Interviewer: The target is a bacterial protein of the GYD domain superfamily.

Target sequence: MSLYIMLSTLSESGRRVLRERPGWIRKVNADVKRMGARVLAQYAVLGPYDFVTVIEAPDNATISRVSVELGARGGVAGMTMAAIPLEEFISRLEHNGKAGARKKR

Starting minibinder: FSEHFSEETIDRAGRVMWEIVRERLAAQGASPQDVLISARYDAKEGFSVEYILISDPSVRHSIFIPAEEMIEAFEANGLDELADEVRRAMAQ

Designer: Every structure and binding effect here is a prediction, and none has been measured.

Interviewer: In the model, does G14N/F47D tighten or loosen the complex?

Designer: It loosens the modelled complex, leaving no reliable pose. The binder's Phe47, on its second strand, lies against the target's Val68, Gly71 and Ala72, a nonpolar patch that probably suits aspartate poorly. Gly14, on the binder's first helix, only grazes the target, though asparagine there could also contribute.

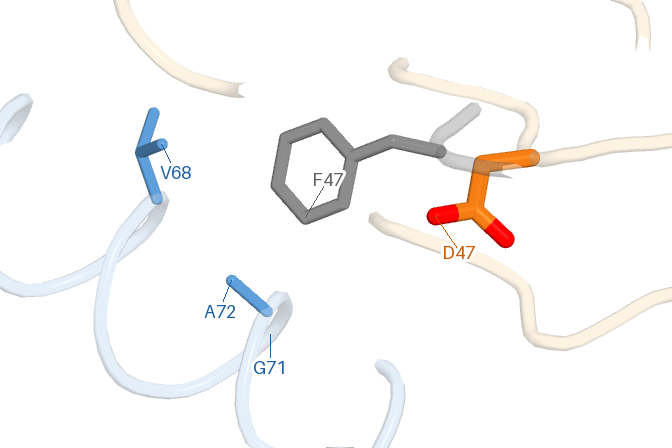
F47D beside the target's Val68, Gly71 and Ala72, with the old side chain gray, the new one orange and target residues blue. In every panel, a dashed line is a polar contact in that particular model; the text follows the consensus of the predictions, so the two can differ.

Interviewer: Is predicted binding lower or higher after D11R/R15E/M17L?

Designer: Higher, and this variant becomes the parent. All three mutations are in the binder's first helix. Asp11 hardly reaches the target, whereas Arg11 forms a salt bridge with its Asp31 and rests against its Arg34, despite the shared charge. Glu15, like the arginine it replaces, only brushes the target's Arg65 and Glu69, and Leu17 keeps methionine's contact with Ala72. The bridge is the visible gain, but no mutation can be credited separately.

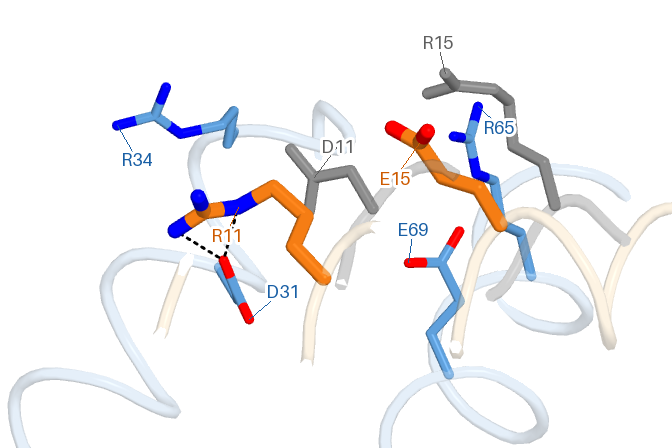
D11R and R15E with the target's Asp31, Arg34, Arg65 and Glu69.

Interviewer: True or false: F1M/W18S/Q33D would cost the binder some predicted binding.

Designer: True, the predicted loss is large, and the pose becomes uncertain. The binder's Trp18 covers Ser64, Arg65 and Val68 on a target helix, which serine is too small to do. Its loop residue Gln33 touches the target's Ala61 and hydrogen-bonds to Asn60 through its backbone, while Phe1 makes only glancing contact. I suspect the missing tryptophan most.

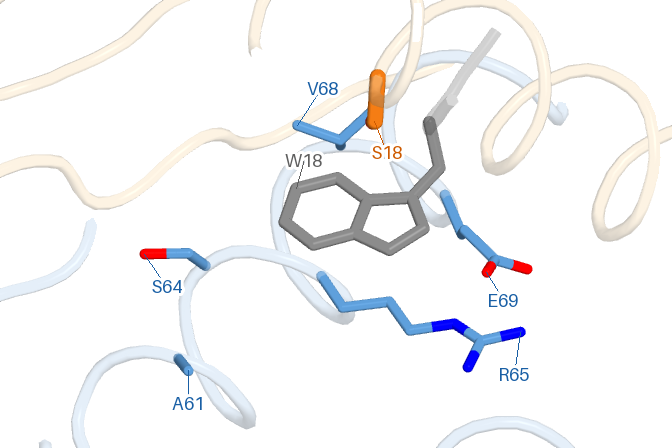
W18S, laid onto the parent's pose, with the target's Ala61, Ser64, Arg65, Val68 and Glu69.

Interviewer: How does E3D/D42S compare with the parent?

Designer: It probably underperforms, with no dependable pose predicted. Glu3, in the binder's opening loop, pairs with the target's Arg16 and lies against Val17. Aspartate keeps the charge with less reach. The binder's Asp42, on its first strand, has no lasting target contact, and the contacts don't reveal which mutation is responsible.

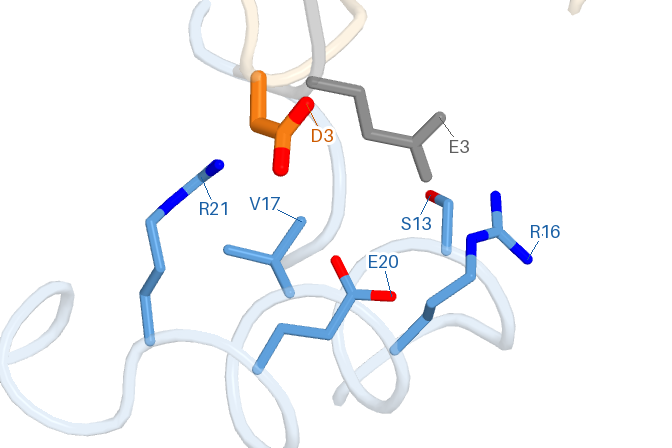
E3D, laid onto the parent's pose, with the target's Ser13, Arg16, Val17, Glu20 and Arg21.

Interviewer: Does E3F/E15D/V35F tighten or loosen the computed complex?

Designer: It loosens it, and the model settles on no clear arrangement. Phenylalanine at binder position 3 cannot form the salt bridge to the target's Arg16. The binder's Glu15 and Val35 are only lightly engaged, although a ring on the first strand might crowd the target's Asn60 and Ser64.

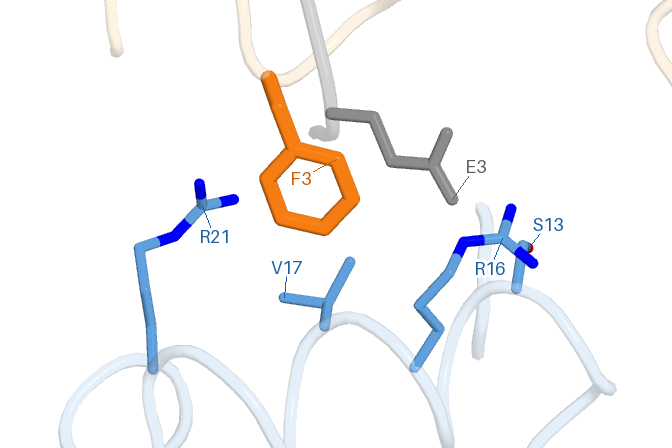
E3F, laid onto the parent's pose, with the target's Ser13, Arg16, Val17 and Arg21.

Interviewer: Is binding expected to be lower or higher with R11N/I54V?

Designer: Neither; it is predicted to be essentially the same, so the parent stays. The binder's Asn11 gives up the bridge to the target's Asp31, but hydrogen-bonds to Arg34 without the like-charge repulsion. That may be an even trade. Binder loop position 54 just grazes the target's Asn60 with either side chain.

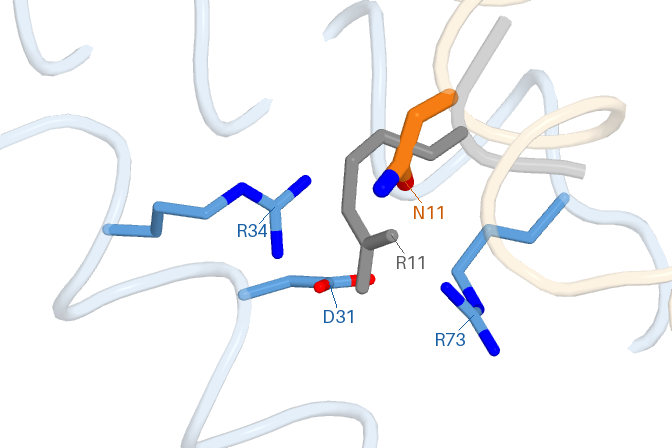
R11N with the target's Asp31, Arg34 and Arg73.

Interviewer: True or false: E3D/W18S would reduce predicted binding.

Designer: True, the model loses binding and gives no trustworthy pose. The binder's acid facing the target's Arg16 is shortened, and its large ring over Ser64, Arg65 and Val68 is removed. Both variants carrying Ser18 fare poorly, which suggests that surface needs covering, though neither isolates the mutation.

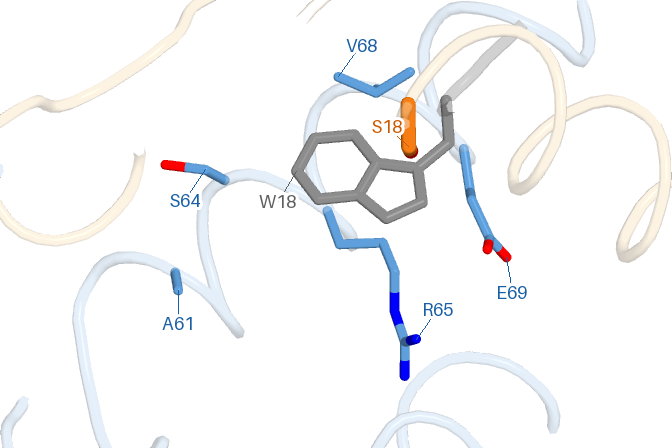
W18S with the target's Ala61, Ser64, Arg65, Val68 and Glu69.

Interviewer: How do you rate E7A/R11D against the parent?

Designer: It likely underperforms, and its computed placement is unclear. Glu7, in the binder's first helix, forms a salt bridge with the target's Arg73 and leans on Lys27, though it also sits near the acidic Asp31. Alanine offers neither charge nor reach. Returning binder position 11 to aspartate also forfeits the bridge to Asp31, so the helix probably loses its electrostatic hold here.

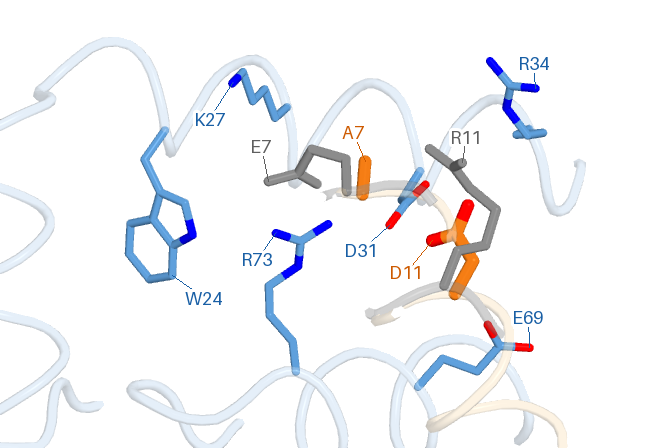
R11D and E7A, laid onto the parent's pose, with the target's Trp24, Lys27, Asp31, Arg34, Glu69 and Arg73.

Interviewer: In the prediction, is the complex tighter or looser with G14H/V21F?

Designer: Much looser, with no credible predicted pose. The binder's Gly14 sits just off the target's Glu69 and Ala72, and its Val21 meets Val68. Both mutations add rings to the same face of the binder's helix, where they may hold it away from the target.

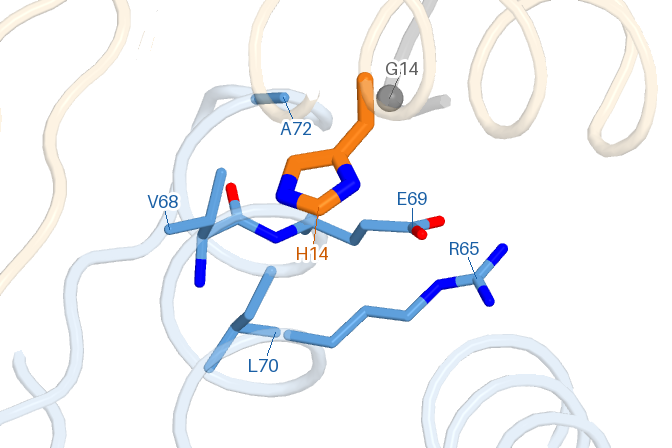
G14H, laid onto the parent's pose, with the target's Arg65, Val68, Glu69, Leu70 and Ala72.

Interviewer: Does computed binding go down or up after Q33D/F47L?

Designer: Down, and the predicted docking is again uncertain. Leucine keeps binder position 47 hydrophobic but lacks the flat ring that covers the target's Val68, Gly71 and Ala72. The binder's Asp33 brings a negative charge toward the target loop holding Asp59. Either could be the cause.

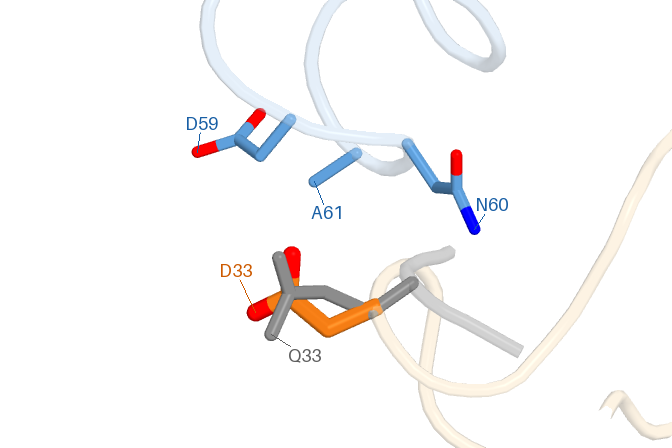
Q33D with the target's Asp59, Asn60 and Ala61.

Interviewer: True or false: the model loses binding with E3L/F47Q.

Designer: True, and by a wide margin, with no convincing pose. The binder's Leu3 cannot pair with the target's Arg16, and Gln47 offers a polar amide to the nonpolar patch around Val68. Disturbing two separate anchors may explain the size of the drop.

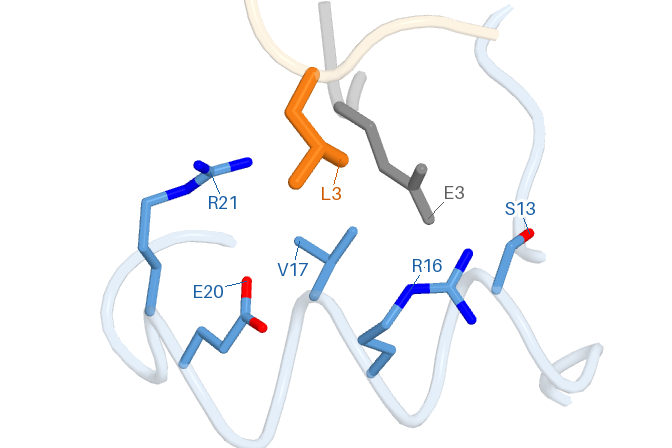
E3L, laid onto the parent's pose, with the target's Ser13, Arg16, Val17, Glu20 and Arg21.

Interviewer: How does F1L/E3D measure up to the parent?

Designer: It is predicted to outperform it by far, and becomes the new parent. The binder's Asp3 pairs with the target's Arg21 instead of Arg16, despite the nearby Glu20. Its first residue shifts from brushing the target's Ala72 and Arg73 to brushing Ser13 and Gly74. Elsewhere, the binder's Glu15 gains a salt bridge to Arg65, and its Gln33 and Val35 backbone make new contacts with Asn60, while Arg11 loses its bridge to Asp31.

Interviewer: But E3D also appears in two variants predicted to be weaker.

Designer: Yes, so its effect seems to depend on its companions. Leu1 may let the opening loop resettle, but neither mutation is tested alone.

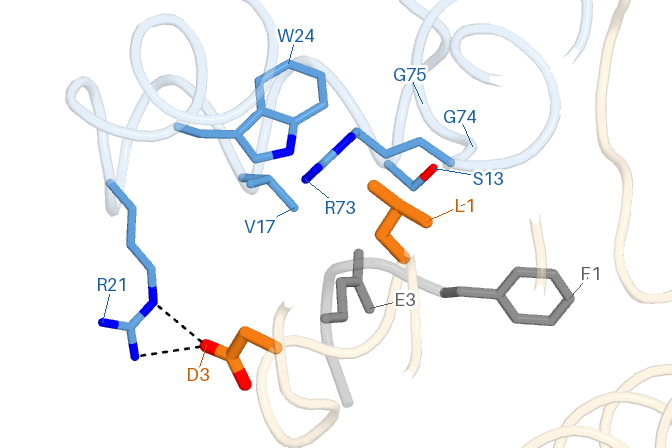
E3D and F1L with the target's Ser13, Val17, Arg21, Trp24, Arg73, Gly74 and Gly75.

Interviewer: Does L1Y/R11S/F47Y tighten or loosen the modelled complex?

Designer: It loosens it greatly in the model, even though both tyrosines add hydrogen bonds. The binder's Tyr1 bonds to the target's Ala72 backbone and touches Arg73, and Tyr47 bonds to the Val68 backbone while keeping the ring's contacts. However, Ser11 no longer reaches the target's Arg34, the binder's Gln33 and Val35 lose their recent gains at Asn60, and its Tyr41 leaves Ala72. The local bonds may come at the expense of the overall fit.

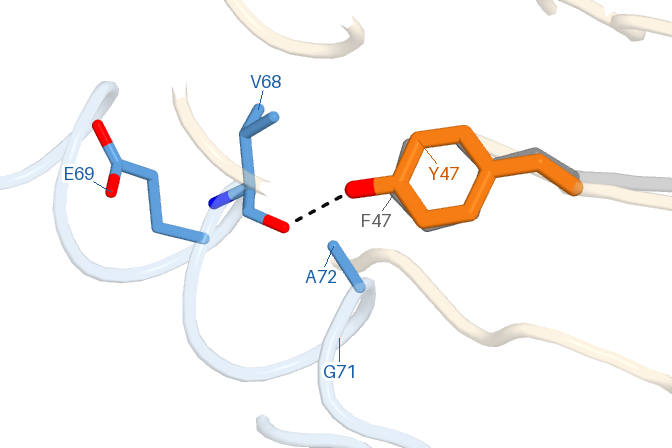
F47Y with the target's Val68, Glu69, Gly71 and Ala72.

Interviewer: Is predicted binding lower or higher with A13K/S38G?

Designer: Higher, so both mutations are carried forward. The binder's Ala13 has no consistent contact, but Lys13 reaches the backbone of the target's Ala72 and Arg73. These end a helix, where free carbonyls suit a positive hydrogen-bond donor. On the binder's first strand, Gly38 gives up serine's bond to the target's Gly78, yet its neighbours Ile37 and Ala39 gain backbone-to-backbone bonds with Thr80 and Gly78. Removing the side chain may let the strands pair more closely. The binder's Glu15 loses its bridge to Arg65, apparently an affordable price.

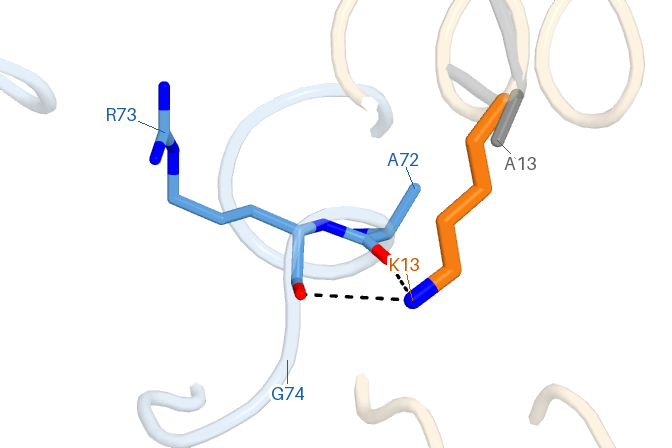
A13K with the target's Ala72, Arg73 and Gly74.

Interviewer: True or false: W18Y/R60Q would cost some computed binding.

Designer: True, binding is predicted to fall. The binder's Tyr18 still touches the target's Arg65 and Val68, but misses Ser64 and Glu69, which tryptophan also covers. Binder loop position 60 loses only a faint contact with Met79. The binder's Tyr41 gains a backbone bond to Gly71, but the strand pairing with Thr80 and Gly78 is lost, as is Ile37's contact with Ser67. A single ring may be too small to keep the binder seated.

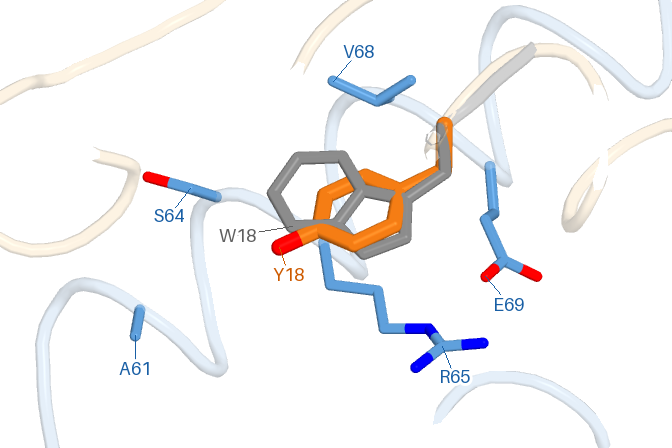
W18Y with the target's Ala61, Ser64, Arg65, Val68 and Glu69.

Interviewer: How does D3S/G14M fare against the parent?

Designer: The prediction is that it underperforms. The binder's Ser3 loses the bridge to the target's Arg21 and the contact with Val17. Met14 reaches the target's Asp31, Glu69, Ala72 and Arg73, and the binder's Glu7 gains a bridge to Lys27. But its Arg11 now sits near the like-charged Arg34, Lys13 stops resting on Ala72, and Ile37 loses its Ser67 contact and its pairing with Thr80. Filling the space at position 14 may displace more useful contacts.

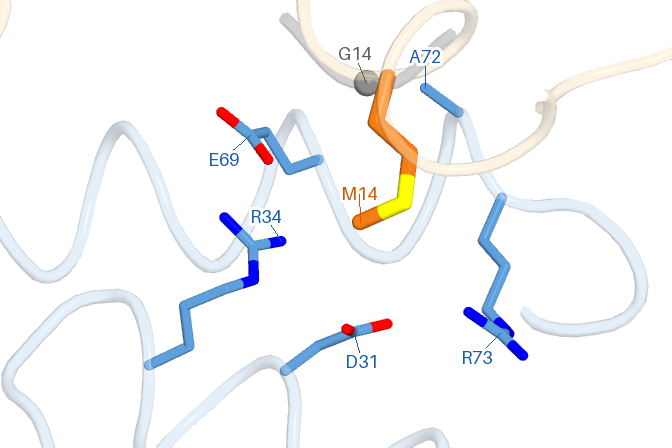
G14M with the target's Asp31, Arg34, Glu69, Ala72 and Arg73.

Interviewer: In the model, does L17Y/Q33N tighten or loosen the complex?

Designer: It loosens the modelled complex sharply. The local contacts hardly explain that: the binder's Tyr17 still meets the target's Ala72, and Asn33 still bonds to Asn60 and Ala61. Elsewhere, the binder's Leu1 gains contact with Val17, but hydrogen bonds disappear from its Lys13 to Arg73, Val35 to Asn60, and Ile37 to Thr80. A small shift of the whole binder could be responsible.

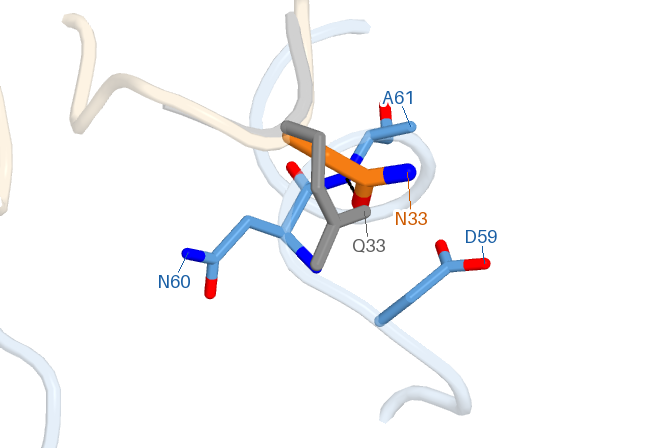
Q33N with the target's Asp59, Asn60 and Ala61.

Interviewer: Which design comes out best overall?

Designer: The one carrying F1L/E3D/D11R/A13K/R15E/M17L/S38G. Its predicted binding is far better than the starting design's, and its interface is modelled with confidence.

Its sequence is: LSDHFSEETIRRKGEVLWEIVRERLAAQGASPQDVLIGARYDAKEGFSVEYILISDPSVRHSIFIPAEEMIEAFEANGLDELADEVRRAMAQ

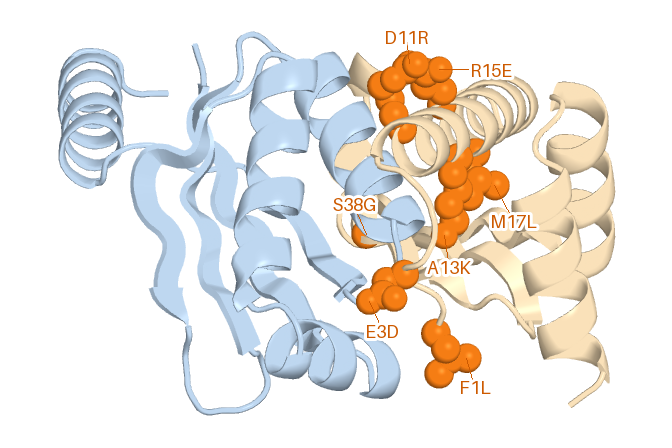
The whole final complex, with the target pale blue, the binder pale orange and side chains that differ from the start as orange spheres.

Interviewer: What does this target want from a binder?

Designer: The predictions favor hydrophobic cover for the target helix from Ser64 to Ala72, supplied by the binder's Trp18 and Phe47 along with Leu17, Val21 and Ile37. Beside that, they favor backbone pairing of binder positions 37 and 39 with the target's Thr80 and Gly78, seen with glycine at 38, and bonds from the binder's Gln33 and Val35 to Asn60.

Around the edge, they favor binder acids at 3 and 7, facing the target's Arg21 and Arg73, and lysine at 13 for the helix end. Arginine or asparagine at 11 can engage the target's Arg34.

They argue against shrinking the binder's Trp18, replacing Phe47, removing those acids or adding bulk at 14, 17 and 21, although all this evidence comes from combined mutations. Above all, a new local contact seems to be poor compensation for losing backbone hydrogen bonds elsewhere in the interface.